# Mutations in a minibinder against a family 98 putative carbohydrate-binding module

The target is a Micrococcales protein containing a glycosyl hydrolase family 98 putative carbohydrate-binding module; the sequence may cover just one domain.

Target: MEPGSDGAAAGATPTSAVITIEDGTTRELLRADAFDPGDWEEGSHQIAGKSEQIQAMAATLGCSGGNMEQIEFRFAETTGTLKVDVAQDMRSESSSGLIEFSLVVDGRQVQTKSIGFKETEQLTTDLANVTVVQIQAHEIGEDCTSGKSAVALITRAAVDG

Starting binder, 90 residues: MEVLEFSVEDGLVYLNFTSNEGKNYALAVTEYHLEMFDEDDEELNAKDFAKILRENVDTAKGKYKIYVLEIIEFLETNGDKKALVEKLAQ

The two are predicted to dock like this:
Amino acid sequence: MEPGSDGAAAGATPTSAVITIEDGTTRELLRADAFDPGDWEEGSHQIAGKSEQIQAMAATLGCSGGNMEQIEFRFAETTGTLKVDVAQDMRSESSSGLIEFSLVVDGRQVQTKSIGFKETEQLTTDLANVTVVQIQAHEIGEDCTSGKSAVALITRAAVDG
Amino acid sequence: MEVLEFSVEDGLVYLNFTSNEGKNYALAVTEYHLEMFDEDDEELNAKDFAKILRENVDTAKGKYKIYVLEIIEFLETNGDKKALVEKLAQ
């Protein structure tokens, strides 16, 4: 007899989650705010090259056939700027591996940045007249073709209203 | 030595502590990588980190002392990262 103790994460998948942001406020986005969190999970993570552990959303990437992982947020009539901080976790297999992060806004890719093992970056987009944002990550480069895994981190996602 | 955090989760060993002299240090090791930091986030080598641990281990609380001794031996002998992670996860 096995308990279904992980149902809370699945039960936190909102069927009607639509985000609203008040002017002049900052709202941090968590997995629970996602319309579709995909395989992204919250937890304590070690950013490669940093001494401190942080809370982050993470997804494990592999290179077999379309290794993209995405998390989707939906917004109601919102203005403001979405800022997404990204990194790699120390559990990535390779110190030379690259992860490509993309913001896709209402079906259009608006920004893409690649990071190496110890690199960090920020992606941003304006939310005026935006309904759907997807944050995507996939592994690229030589380690990708050799089947080595990487761990993508979203170390902060926030909307400045 | 005051251990602020010690964990072994999902293939990661993490140790964060304050030395007897009040300086903060951290170590992280996975099957693939070993990183060690002083309080200025500057990366240290294994020899220097092992020396710091040895200078501080005698004041560690008993439950952490065993883990710190295992890490010291790993660093001093250039041990196998995967073996250390597996041993400490037990």
């Amino acid at each position: 007899m096995e308990p279904g103790s992980d149902g809370a994460a699945a039960g936190a998948t909102p069927t009607s989650a639509v985000i609203t942001i008040e002017d002049g406020t900052t709202r941090e986005l968590l997995r629970a705010d996602a319309f579709d969190p995909g395989d992204w999970e919250e937890g304590s993570h070690q950013i490669a090259g940093k001494s401190e552990q942080i809370q982050a959303m993470a997804a494990t990437l592999g290179c077999s056939g379309g290794n993209m992982e995405q998390i989707e947020f939906r917004f109601a009539e919102t203005t403001g700027t979405l800022k997404v901080d990204v990194a790699q976790d120390m559990r990535s297999e390779s110190s030379s591996g690259l992860i490509e992060f993309s913001l896709v806004v209402d079906g259009r890719q608006v920004q893409t940045k690649s990071i190496g093992f110890k690199e960090t970056e920020q992606l941003t987009t304006d939310l005026a007249n935006v309904t759907v944002v997807q944050i995507q990550a996939h592994e690229i480069g030589e380690d990708c073709t050799s089947g080595k895994s990487a761990v993508a981190l979203i170390t902060r996602a926030a909307v400045d209203g | 030595m005051e251990v602020l955090e010690f964990s072994v989760e999902d293939g990661l060993v993490y140790l964060n502590f304050t030395s007897n002299e009040g300086k903060n240090y951290a170590l992280a090791v996975t099957e693939y990588h070993l990183e060690m930091f002083d309080e200025d986030d500057e990366e240290l080598n294994a020899k220097d980190f092992a020396k710091i641990l040895r200078e501080n281990v005698d004041t560690a609380k008993g439950k952490y002392k065993i883990y710190v001794l295992e890490i010291i031996e790993f660093l001093e002998t250039n041990g196998d990262k995967k073996a250390l992670v597996e041993k400490l996860a037990q």

The target's site consists mostly of loops and comprises Q46 to Q53, M90 to S95, F117 and K118. The binder meets it with four strands and adjoining loops. Every structure and binding outcome here is computed, not measured. Each variant is built from and compared with the incumbent, the best design so far.

## A28→D + Y32→F + D41→N

Carrying these three mutations, the modelled complex appears far less stable than the starting one. Originally, binder A28 rests against target Q46 and M90, while binder Y32 and D41 hydrogen-bond to target E93 and S51, respectively. The variant cannot be placed reliably. Burying a carboxylate beside target M90 is a plausible cause, but the mutations' effects cannot be separated.

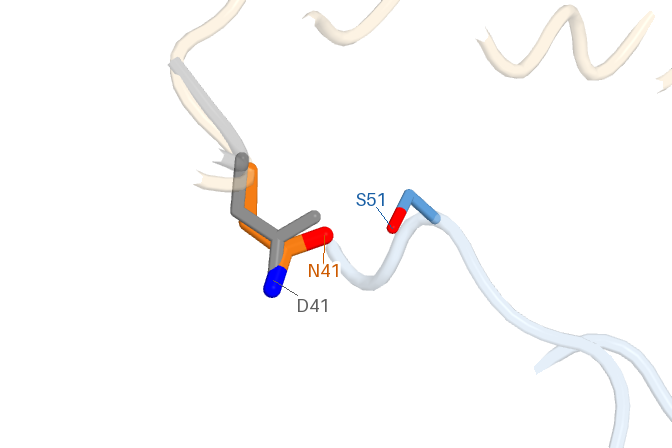
Binder D41→N near target S51, overlaid on the earlier pose, with the old side chain gray, the new one orange and target residues blue. Throughout, dashed lines are the polar contacts of just the one model drawn; a bond that most other predictions lack is treated as absent in the text.

## T30→D

If T30→D is applied, binding is predicted to fall sharply. Binder T30, on strand 3, lies against target M90 and R91; with aspartate, no dependable binding mode emerges. Despite the nearby arginine, stripping water from a charged group probably costs too much here.

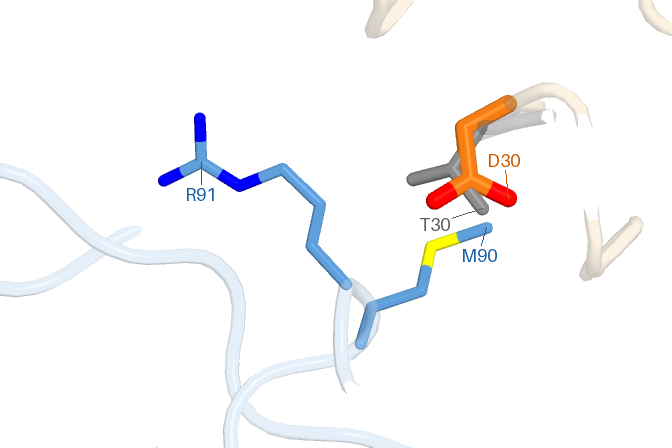
Binder T30→D with target M90 and R91.

## Y32→R

Predicted binding after Y32→R is reduced. The binder's loop tyrosine touches and hydrogen-bonds to target E93. Arginine keeps the contact, loses the bond and approaches target K148. Repulsion between these positive charges may explain the decline, which comes despite new packing between binder D10 and target R91.

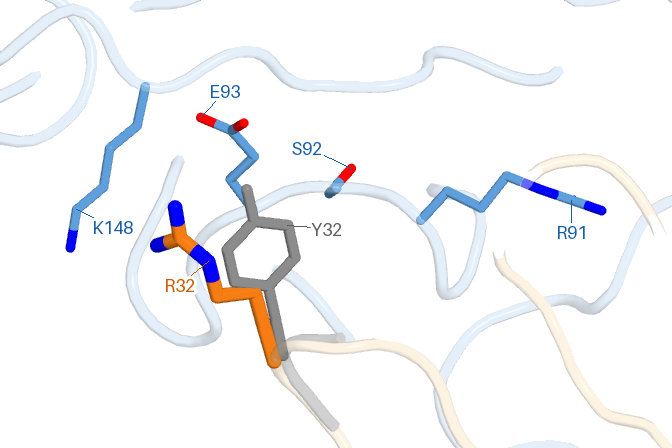
Binder Y32→R with target R91, S92, E93 and K148.

## H33→M

For H33→M, the predicted outcome is a large loss of affinity. Binder H33, on strand 4, nestles among target M90, S94, S95 and F117 and hydrogen-bonds to the S92 backbone. The variant has no trustworthy placement, perhaps because methionine supplies neither the flat ring nor its polar nitrogens.

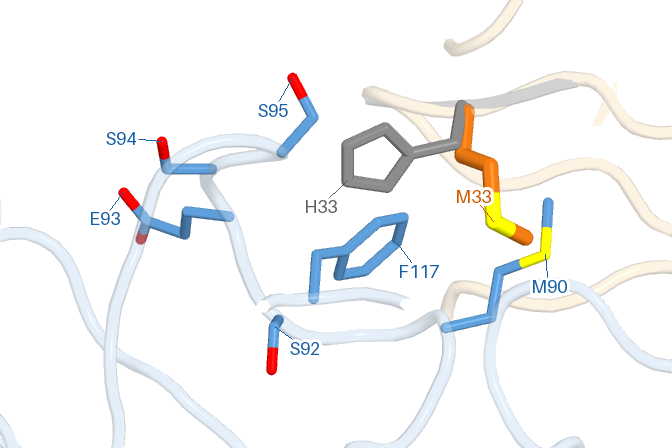
Binder H33→M, overlaid on the earlier pose, with target M90, S92, S94, S95 and F117.

## E35→Q

The model estimates that E35→Q boosts binding. Binder E35, on strand 4, forms a salt bridge with target K118 and a hydrogen bond to the G49 backbone. Glutamine gives up the bridge but bonds to the backbone of target I47, G49 and K50, still touching M90. An amide both donates and accepts hydrogen bonds, which likely suits this loop better. This variant becomes the incumbent.

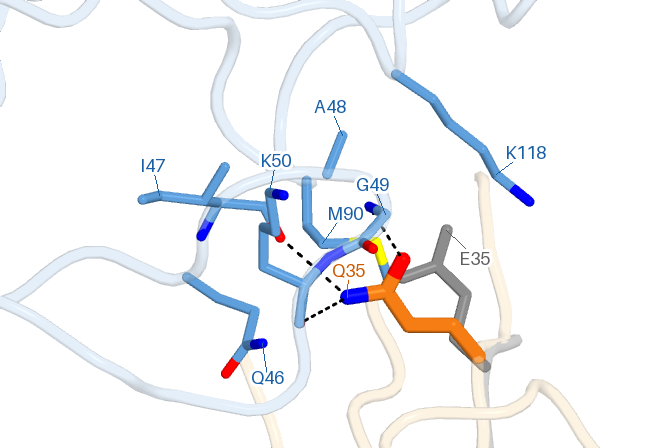
Binder E35→Q with target Q46 through K50, M90 and K118.

## L4→K + A28→G + D40→N

With these three mutations, the modelled complex appears far more stable than the incumbent. Binder positions 4, on strand 1, and 40, in a loop, make no lasting target contact before or after. On strand 3, binder A28 leans on target Q46, whereas glycine only grazes Q46 and M90.

Elsewhere, binder E5 and S7 gain hydrogen bonds to target Q53, and binder Y14 gains contact with target E52. Removing a methyl group may let the sheet settle closer, though no single mutation can be credited. All three are carried forward.

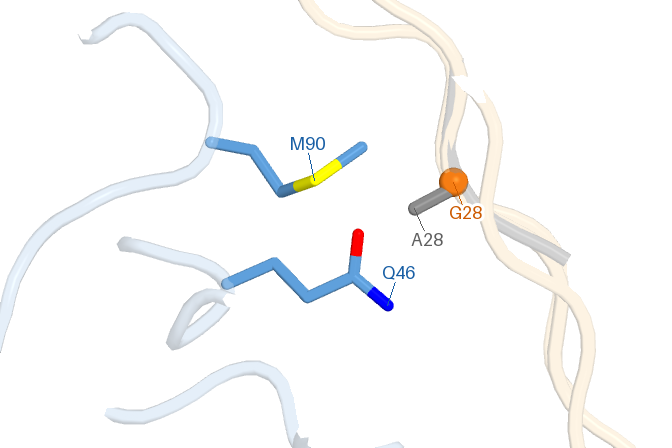
Binder A28→G with target Q46 and M90.

## H33→N + Q35→M + K81→N

If these mutations are applied, binding is expected to drop steeply. Binder N33 bonds to the backbone of target M90 and S92 but lacks histidine's contacts with S94 and S95. Binder M35 touches target G49, M90, F117 and K118, forfeiting glutamine's hydrogen bonds, which in the incumbent also reach target Q46. Binder position 81, on helix 3, stays off the interface.

Binder S7 and Y14 also lose bonds to target Q53. Either strand 4 mutation could be responsible for the drop.

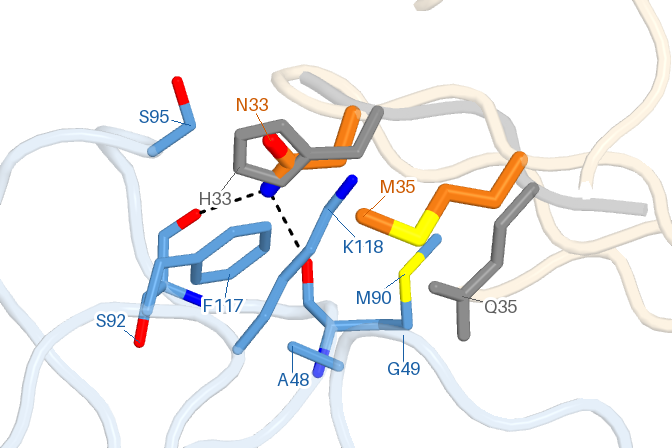
Binder H33→N + Q35→M with target G49, M90, S92, S95, F117 and K118.

## Y32→F

Predicted binding after Y32→F is essentially unchanged. Phenylalanine still lies against target E93 without tyrosine's hydrogen bond, suggesting that the hydroxyl adds little. The incumbent keeps Y32.

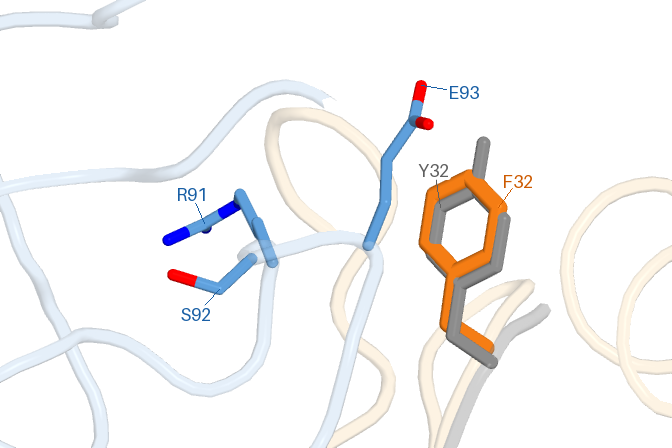
Binder Y32→F with target R91, S92 and E93.

## L12→F

For L12→F, the prediction is a large loss of affinity. On binder strand 2, leucine contacts target R91; phenylalanine also reaches Q46 and M90. However, binder E9 and T30 lose hydrogen bonds to target R91 and M90, and binder Y14 loses contact with target E52. The larger ring may wedge the surfaces apart.

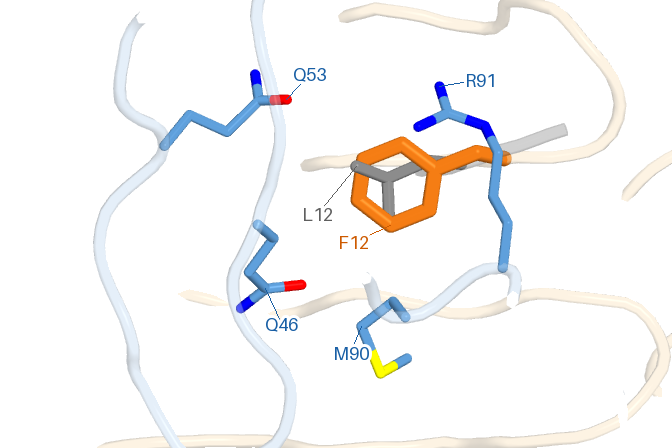
Binder L12→F with target Q46, Q53, M90 and R91.

## V29→L

The model estimates that V29→L leaves binding about the same. Either residue on binder strand 3 merely brushes target M90, so the extra carbon seems to find nothing to grip. The incumbent stands.

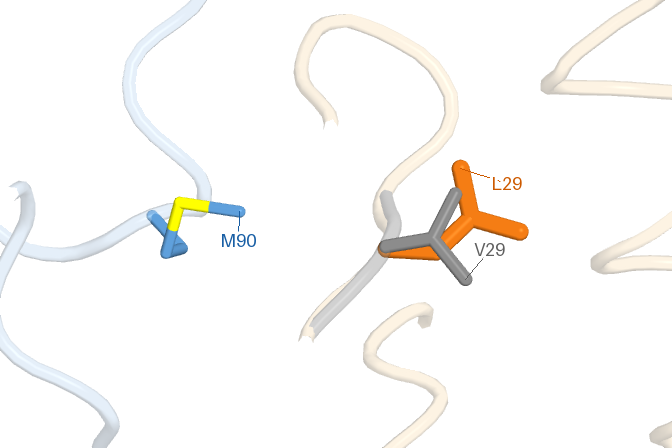
Binder V29→L with target M90.

## N20→D

Carrying N20→D, the modelled complex appears about as stable as the incumbent. This binder loop position has no persistent target contact in either form, which probably explains why the charge is tolerated. The mutation is not kept.

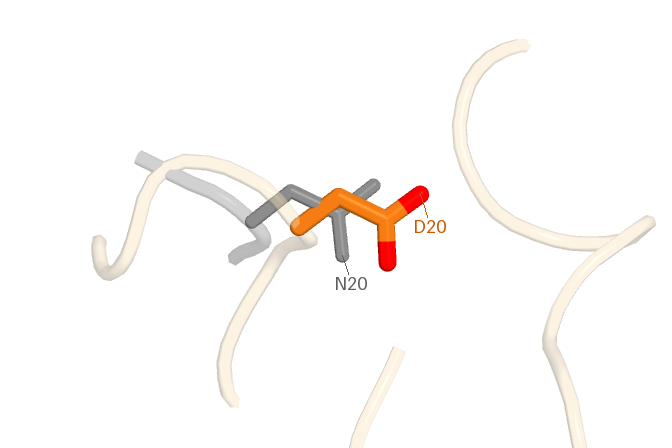
Binder N20→D, with no target residue close enough to draw.

## Y14→R

If Y14→R is applied, binding is predicted to go down. Binder Y14, on strand 2, spans target Q46, E52 and Q53 and bonds to the S51 and Q53 backbone. Arginine hydrogen-bonds to target Q46, Q53 and the S51 backbone but packs only against Q53. Binder E5 and S7 lose their bonds to target Q53, and binder A26 loses contact with target S51. The ring may organize this patch better than a flexible chain can.

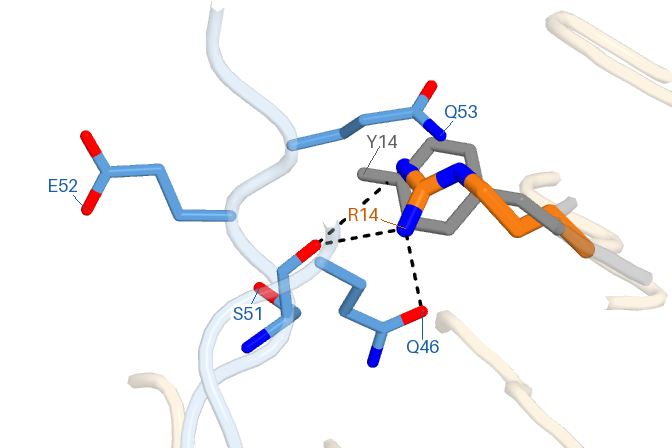
Binder Y14→R with target Q46, S51, E52 and Q53.

## E5→K + L12→F + F37→R

Predicted binding after these three mutations is greatly reduced. On strand 1, binder K5 retains a bond to target Q53 and adds one to S44. Binder F12 again spreads onto target Q46 and M90. On strand 4, binder R37 keeps phenylalanine's contacts with target G49, K50 and S51 but brings positive charge near K118.

Binder S7, T30 and Q35 lose hydrogen bonds, although binder D41 gains contacts with target K50 and S51. Because L12→F is so damaging alone, the other mutations cannot be judged.

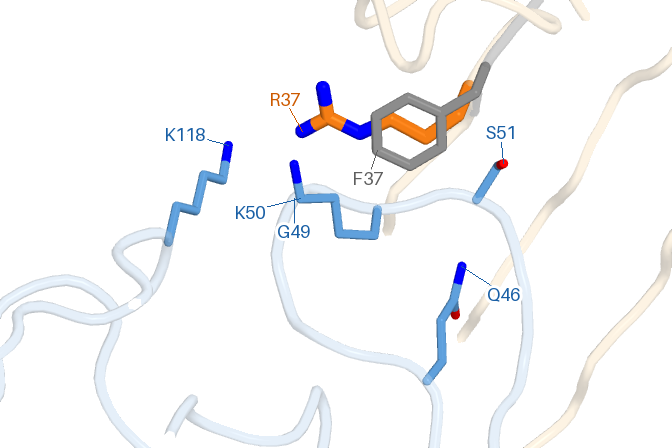
Binder F37→R with target G49, K50, S51 and K118.

## T30→Q

For T30→Q, the computed outcome is a large loss of affinity. Glutamine preserves threonine's packing against target M90 and R91 and its bond to the M90 backbone. Binder Q35 loses its bond to the target K50 backbone, while binder L12 and D41 gain contacts with target M90 and S51. These small shifts do not explain so large a drop.

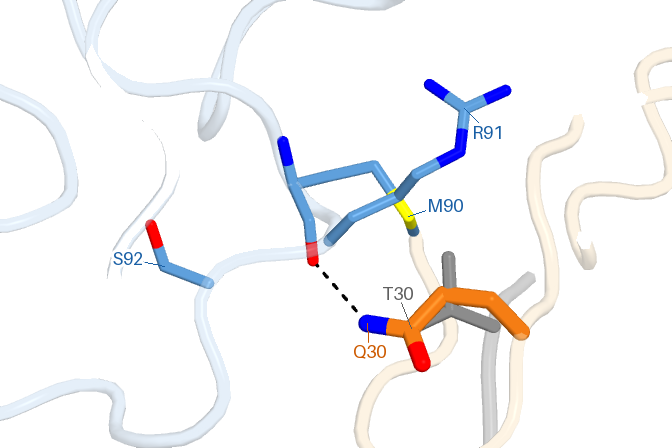
Binder T30→Q with target M90, R91 and S92.

## Q35→W

The model estimates that Q35→W greatly diminishes binding. Tryptophan covers target A48, G49, M90, F117 and K118 but makes none of glutamine's hydrogen bonds. Binder E5 and S7 also release target Q53, and binder Y14 leaves target E52. Bulk seems a poor substitute for polar pairing with this loop.

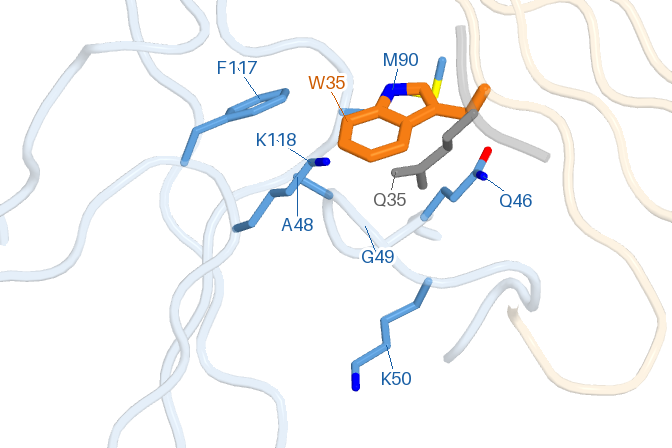
Binder Q35→W with target Q46, A48, G49, K50, M90, F117 and K118.

## L4→K + A28→G + E35→Q + D40→N

The best design carries these four mutations. It is predicted to bind far better than the start, and its interface is modelled with confidence.

Final binder: MEVKEFSVEDGLVYLNFTSNEGKNYALGVTEYHLQMFDENDEELNAKDFAKILRENVDTAKGKYKIYVLEIIEFLETNGDKKALVEKLAQ

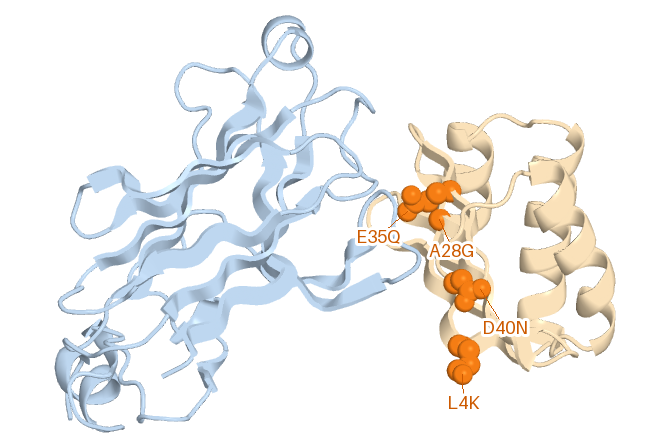
The whole final complex, with the target pale blue, the binder pale orange and side chains that differ from the start as orange spheres.

## What the target wants

The predictions favor a close-fitting sheet that surrounds target M90 and hydrogen-bonds to nearby loop backbone. On the binder, that means glutamine at 35 for target Q46 to K50, histidine at 33 between target M90, S95 and F117, and threonine at 30 and leucine at 12 against target R91. Glycine at 28 is favored in combination with binder K4 and N40.

Around this center, the predictions favor binder Y14 over arginine beside target Q53, where binder E5 and S7 add hydrogen bonds. Either tyrosine or phenylalanine serves at binder position 32 against target E93. The mutations tried at binder positions 20 and 29 make little difference.

The predictions disfavor phenylalanine at binder position 12, aspartate or glutamine at 30, arginine at 14 or 32, methionine at 33 and tryptophan at 35. Here, extra packing does not appear to repay the loss of hydrogen bonds to the target's backbone.